# A nanobody against a clostridial restriction endonuclease

The target is a restriction endonuclease from Clostridia, or possibly one domain of it.

Target sequence: MEEIRRVERAICALRTGPGQTEMQLHAQVARALAEAGLEAEHEANLGGGRRIDFLCGGVGVEVKRGKPVRGALLRQLARYAQSDAIRGIVLVVERSAHLPATVGGKPVRVVSLNRQWGISLP

Starting nanobody: QVQLQESGGGLVQAGGSLRLSCAGSGRTSSIFTMAWFRQAPGKEREFVSSIVWSSGTTVYRDSVKGRFTIARDNAANAVYLQMNSLKPEDTAVYYCAALLSREPGYYWGQGTQVTVSS

The site combines a helix face, running from target Met23 to Glu35, with a loop from Glu39 to Glu43 and the strand residues Arg51 and Phe54. Numbering is sequential along each chain and follows no antibody scheme. Every structure and outcome here is a computed prediction, untested by experiment.

Edited residues always belong to the binder. Each trial is made on, and compared with, the best design so far, called the current lead.

## CDR3 and its neighbours

Q: Binder Tyr106, in CDR3, rests against target Ala34 and Glu39, with hydrogen bonds to the Ala30 backbone and, through its own backbone, to Glu39. Could Tyr106Glu boost binding?

A: No, predicted binding falls sharply, and the variant cannot be placed reliably on the target. Glutamate probably fails to replace the ring's flat surface, and it brings negative charge near target Glu39.

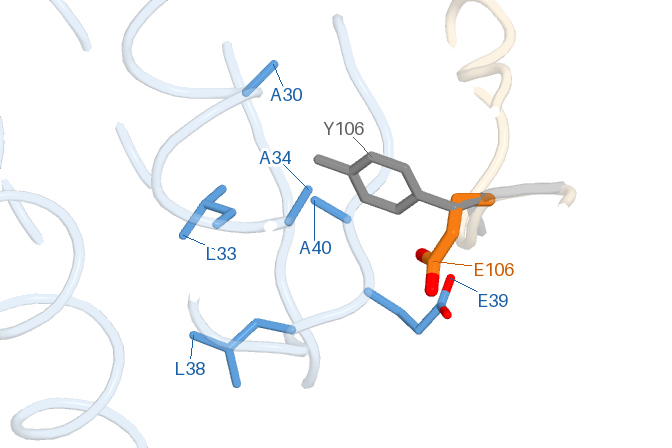
Tyr106Glu on the earlier pose near target Ala30, Ala34 and Glu39, with the old side chain gray, the new one orange and target residues blue. Only one of the repeated predictions is pictured each time, with dashes for its possible hydrogen bonds; some don't hold up in repeat predictions, and the text doesn't count them.

Q: In CDR3, Leu99 grazes target Ala30 and Ala40. Arg102 pairs backbones with target His42 and forms a salt bridge with Glu43, though it lies near the like-charged Arg51. Is binding preserved with Leu99Phe + Arg102Tyr?

A: No, it is predicted to be greatly reduced, with no dependable binding mode. Either ring might crowd the interface, but this trial cannot separate them.

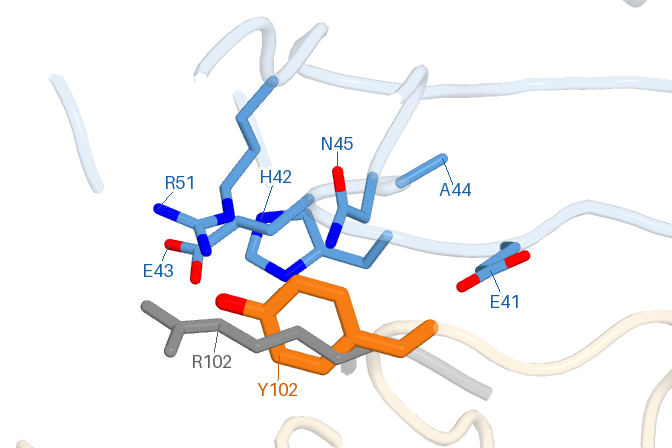
Arg102Tyr on the earlier pose, beside target His42, Glu43 and Arg51.

Q: Binder Pro104 lies against target Glu41, and Gly105 makes a backbone hydrogen bond with Ala40. Would you expect Pro104Thr + Gly105His to loosen the hold?

A: Yes, the predicted hold loosens greatly and the pose becomes uncertain. Proline restricts a backbone while glycine permits unusual angles, so replacing both may reshape this part of CDR3.

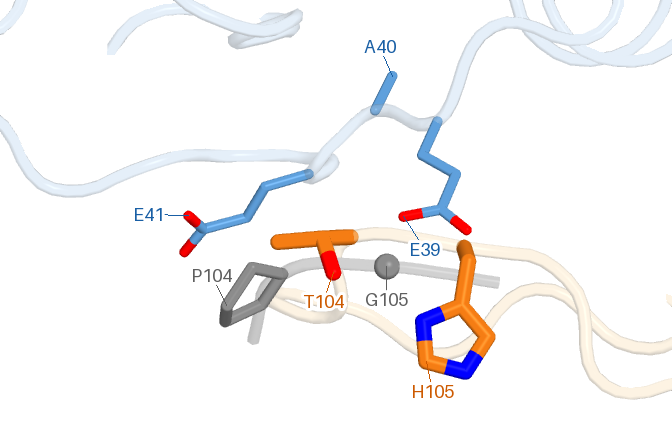
Pro104Thr + Gly105His beside target Glu39, Ala40 and Glu41.

Q: Val52 in CDR2 brushes target Met23 and Ala27, while Leu100 in CDR3 just reaches His42. How would you describe the impact of Val52Met + Leu100His?

A: Strongly negative, most likely, with no trustworthy complex predicted. Such faint original contacts do not explain the loss.

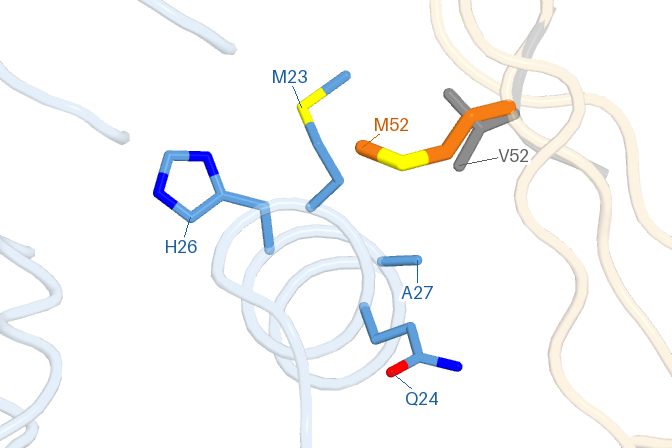
Val52Met beside target Met23 and Ala27.

## The target histidines and the acidic loop

Q: Phe32 in CDR1 sits against target His26 and His42, and Tyr106 hydrogen-bonds to the Ala30 backbone beside Ala34 and Glu39. How does Phe32Met + Tyr106Phe affect recognition?

A: Predicted recognition suffers badly, and no clear pose emerges. One edit removes a ring and the other a hydroxyl, and either could matter.

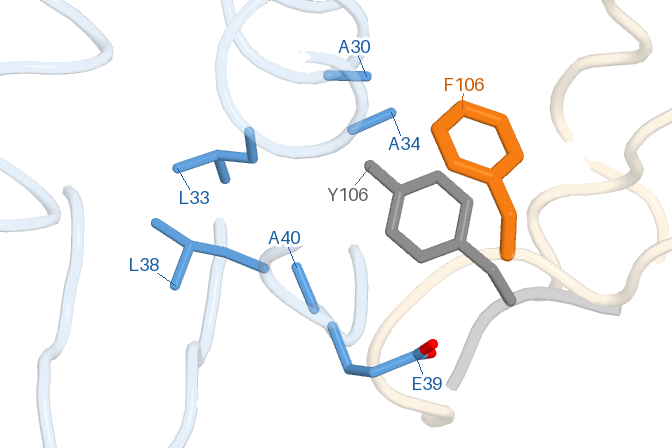
Tyr106Phe on the earlier pose, near target Ala30, Ala34 and Glu39.

Q: Take Phe32Leu alone, at that contact with target His26 and His42. Tighter, looser or the same?

A: Much looser, in the prediction, with no settled placement. Leucine is still hydrophobic, which suggests that the histidines favor the size and flatness of a phenyl ring.

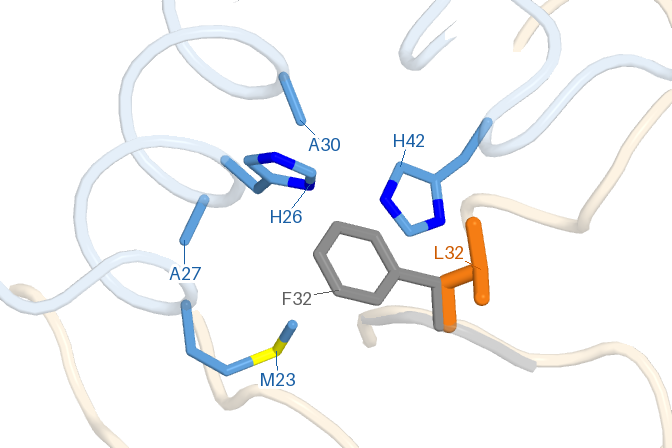
Phe32Leu on the earlier pose, near target His26 and His42.

Q: Return to binder Arg102, with its backbone bond to target His42 and salt bridge to Glu43. Could Arg102Tyr alone boost binding?

A: No, predicted binding stays about level, and the current lead stands. Tyr102 makes no lasting target contact, so the salt bridge seems dispensable, perhaps because repulsion from target Arg51 offsets it. This points to Leu99Phe, alone or in combination, as the trouble in the earlier pair.

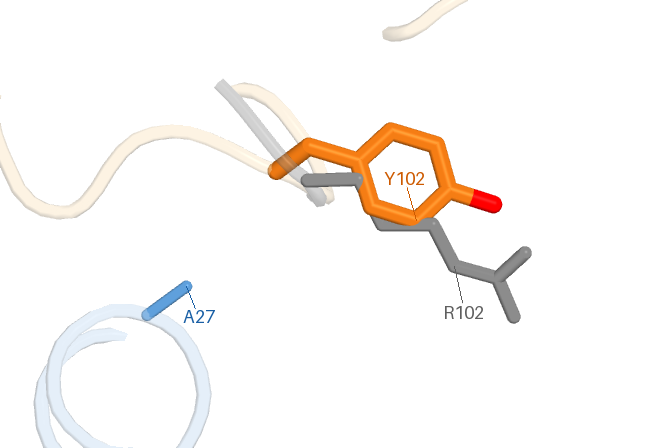
Arg102Tyr with the old binder laid onto the new pose, and target Ala27 drawn.

Q: Binder Glu103 and Gly105 use their backbones to hydrogen-bond with target Glu41 and Ala40, respectively. Is binding preserved with Glu103Leu + Gly105Asp?

A: No, predicted binding drops steeply and the docking is unreliable. Aspartate may strain the glycine position or repel the target's glutamates, though the leucine could also contribute.

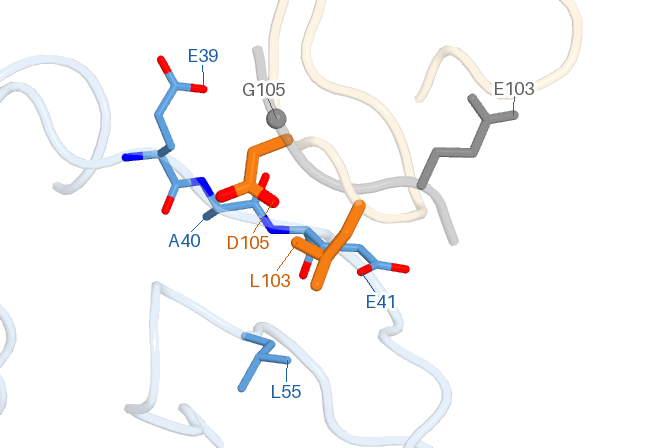
Glu103Leu + Gly105Asp on the earlier pose, along target Glu39, Ala40 and Glu41.

Q: Ser101 in CDR3 hydrogen-bonds to target His42. Would you expect Ser101Asn to loosen the hold?

A: No, the predicted hold tightens, and this variant becomes the current lead. Asn101 keeps the bond to His42. Its longer amide may meet the histidine at a better distance or angle, although the contacts alone do not explain the gain.

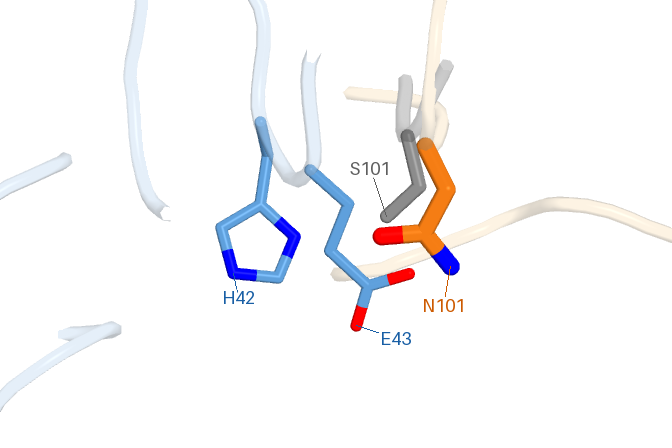
Ser101Asn beside target His42 and Glu43.

## Along the helix and the adjoining loop

Q: In the current lead, Leu99 skims target Ala30 and Ala40, and Tyr106 leans on Ala34. What is the impact of Leu99Met + Tyr106Asn?

A: Very negative, most likely, with no credible pose predicted. Losing the ring beside Ala34 would echo Tyr106Glu, but neither edit is isolated here.

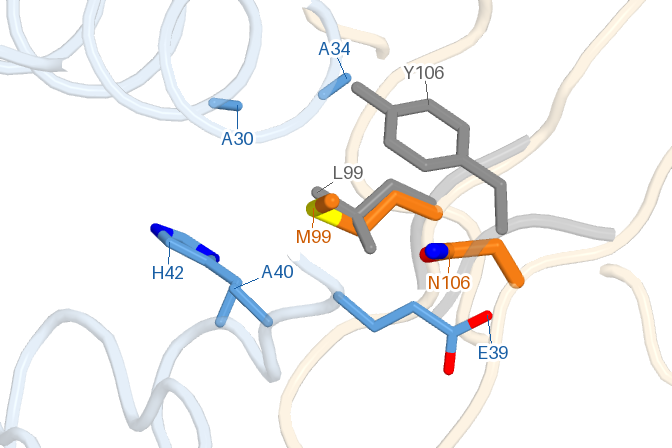
Leu99Met + Tyr106Asn on the earlier pose, near target Ala30, Ala34 and Ala40.

Q: Binder Gly105 still pairs its backbone with target Ala40. What does Gly105Ser do to recognition?

A: Predicted recognition suffers. Ser105 loses that bond and only brushes target Glu39. Binder Pro104 leaves Glu41, although Tyr106 regains its bond to the Ala30 backbone. Even a small side chain here seems to shift CDR3.

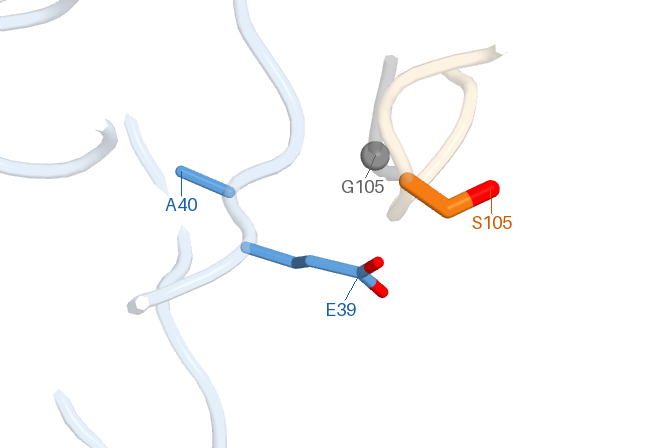
Gly105Ser beside target Glu39 and Ala40.

Q: Val59 in CDR2 rests on target Gln28. Your verdict on Val59Tyr: tighter, looser or the same?

A: Looser, by prediction. Tyr59 covers target Ala27 as well as Gln28, and binder Phe32 also reaches Ala27, but framework Tyr60 loses its backbone hydrogen bond to target Arg31. The larger ring may nudge the neighbouring backbone off the helix.

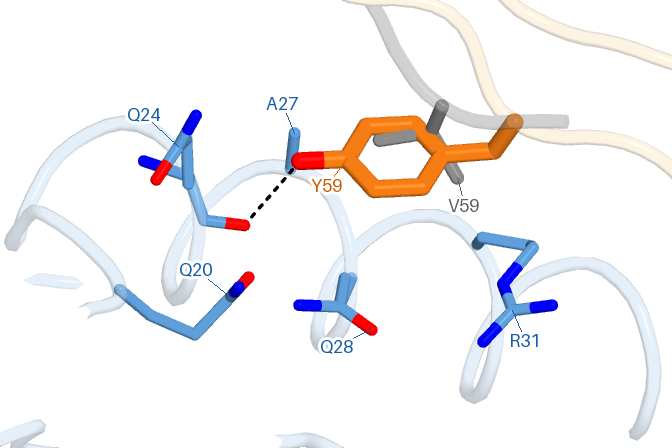
Val59Tyr near target Ala27, Gln28 and Arg31.

## Around target His26 and His42

Q: Binder Phe32 lies against target His26 and His42. Could Phe32Trp boost binding?

A: No, it is predicted to reduce binding. Trp32 keeps both histidines and extends to target Ala27, Ala30 and Phe54. The extra contact does not explain the decline, though the larger ring may fit awkwardly.

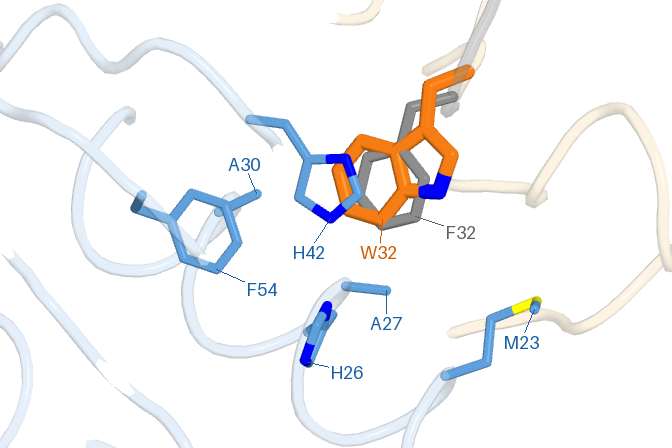
Phe32Trp among target His26, Ala27, Ala30, His42 and Phe54.

Q: Phe32 meets the target histidines, while Arg102 bonds to the His42 backbone and lies against Glu43, near Arg51. Is binding preserved with Phe32Met + Arg102Asn?

A: No, it is greatly reduced in the prediction, and the pose is unresolved. Earlier single edits make the lost ring at 32 the likelier cause, without proving it.

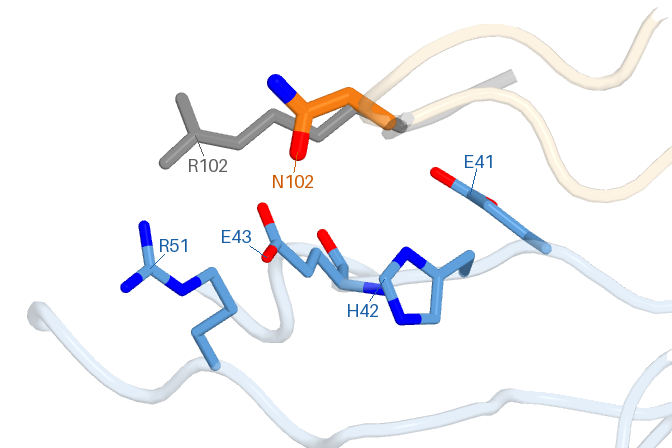
Arg102Asn on the earlier pose, near target His42, Glu43 and Arg51.

Q: Binder Asn101 hydrogen-bonds to target His42. Would you expect Asn101Tyr to loosen the hold?

A: Yes, the modelled hold loosens drastically, leaving no convincing placement. Tyrosine can form hydrogen bonds, but its hydroxyl sits beyond a bulky ring and probably overshoots a partner that serine and asparagine both reach.

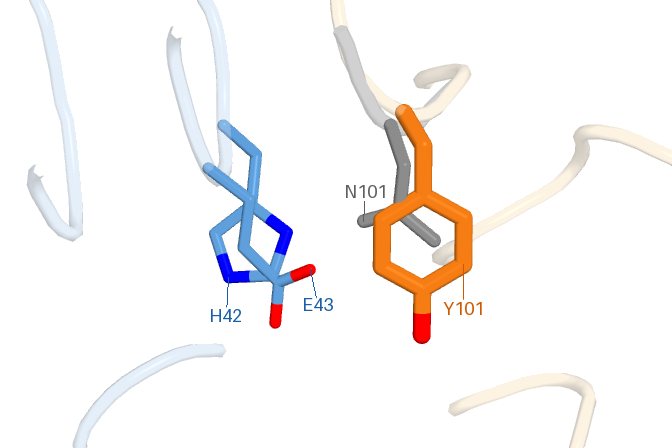
Asn101Tyr beside target His42 and Glu43.

Q: With Asn101 now present, how would you describe the impact of Phe32Leu at target His26 and His42?

A: Strongly negative, most likely, and again the predicted pose is doubtful. Asn101 apparently cannot compensate for the missing ring.

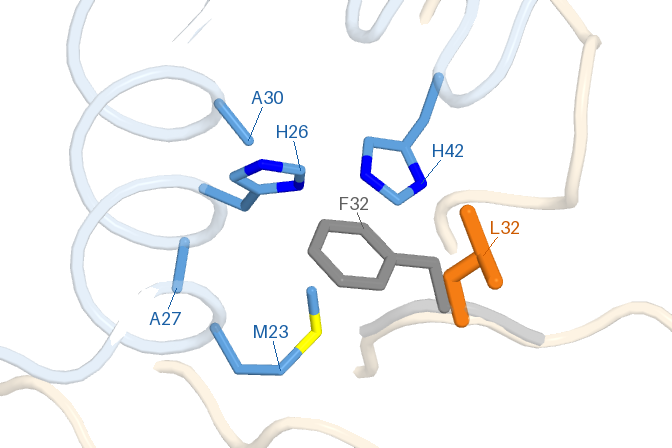
Phe32Leu on the earlier pose, beside target His26, Ala30 and His42.

Q: Phe32 touches the target histidines, and Gly105 bonds to the Ala40 backbone. How does Phe32Leu + Gly105His affect recognition?

A: Predicted recognition suffers severely, with no reliable complex. Phe32Leu does this much harm alone, so the histidine's share cannot be judged.

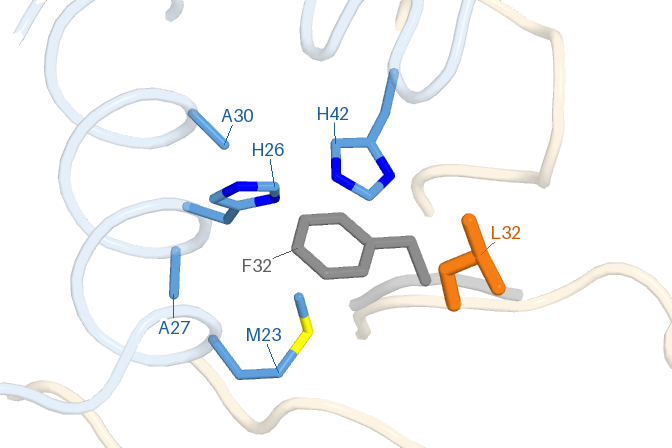
Phe32Leu on the earlier pose, near target His26, Ala27 and His42.

Q: Thr33 in CDR1 has no persistent target contact, and Leu99 only grazes target Ala30 and Ala40. Your verdict on Thr33Ile + Leu99Met?

A: Tighter, by prediction, and both edits join the current lead. Ile33 lightly touches target Ala27 and Ala30, while Met99 settles against Ala40, Glu41, His42 and Phe54. Binder Phe32 also gains target Phe54, and Pro104 gains Glu39.

Flexible methionine may fill space that leucine misses and rigid phenylalanine fits poorly. Still, its other appearance, with Tyr106Asn, fared badly, and the credit here belongs to the pair.

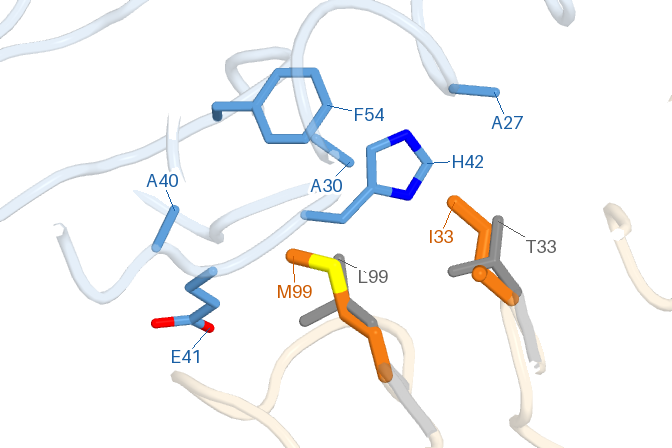
Thr33Ile + Leu99Met among target Ala27, Ala30, Ala40, Glu41, His42 and Phe54.

Q: Phe32 now meets target His26, His42 and Phe54. Arg102 bonds to the His42 backbone and salt-bridges Glu43, near Arg51. Could Phe32Thr + Arg102Lys boost binding?

A: No, predicted binding falls sharply and no firm pose remains. Lysine keeps the charge whereas threonine gives up the ring, so position 32 is the stronger suspect, though it is not isolated.

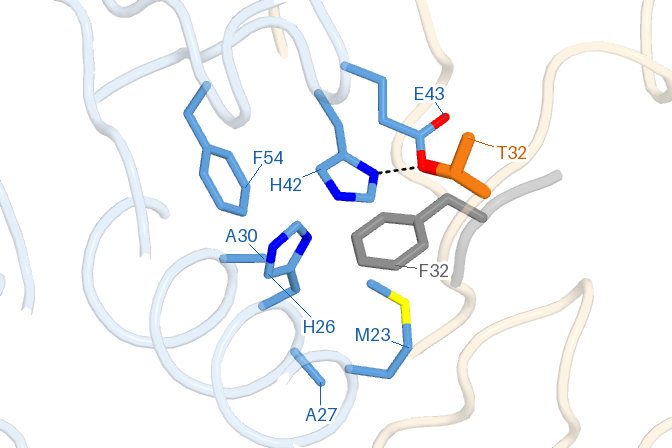
Phe32Thr near target His26, His42 and Phe54.

## The whole interface

The best design carries Thr33Ile + Leu99Met + Ser101Asn. It is predicted to bind far better than the start, with moderate confidence in the modelled interface.

Final nanobody: QVQLQESGGGLVQAGGSLRLSCAGSGRTSSIFIMAWFRQAPGKEREFVSSIVWSSGTTVYRDSVKGRFTIARDNAANAVYLQMNSLKPEDTAVYYCAAMLNREPGYYWGQGTQVTVSS

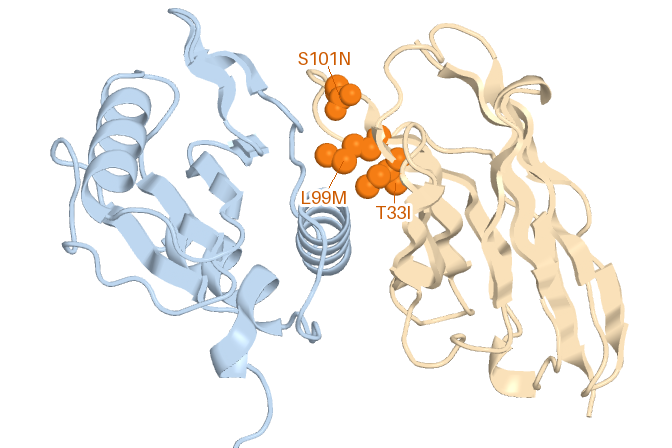
The final complex, with the target pale blue, the binder pale orange and the changed side chains as orange spheres.

Q: What does this target want from a binder?

A: Around target His42, the predictions favor phenylalanine at binder position 32 and a compact hydrogen-bonding side chain at 101, with asparagine ahead of serine. They also favor Ile33 and Met99 together, adding nonpolar contact between the helix, the loop and target Phe54.

Along the target loop, they favor Gly105 for its backbone bond to Ala40, with Pro104 and Tyr106 retained on either side. Position 102 appears more forgiving, since tyrosine does about as well as arginine. On the helix, valine suits binder position 59 better than tyrosine. Binder Thr57 covers target Gln24, Phe37 covers Ala34, and Phe47 covers Arg31 and Glu35, but none of these was varied.

The predictions argue against shrinking or enlarging the ring at 32, adding a side chain at 105, placing a bulky ring at 59 or 101, and putting an acid at 106. Extra contact alone is a poor guide, since both Trp32 and Tyr59 touch more of the target yet are predicted to bind less well.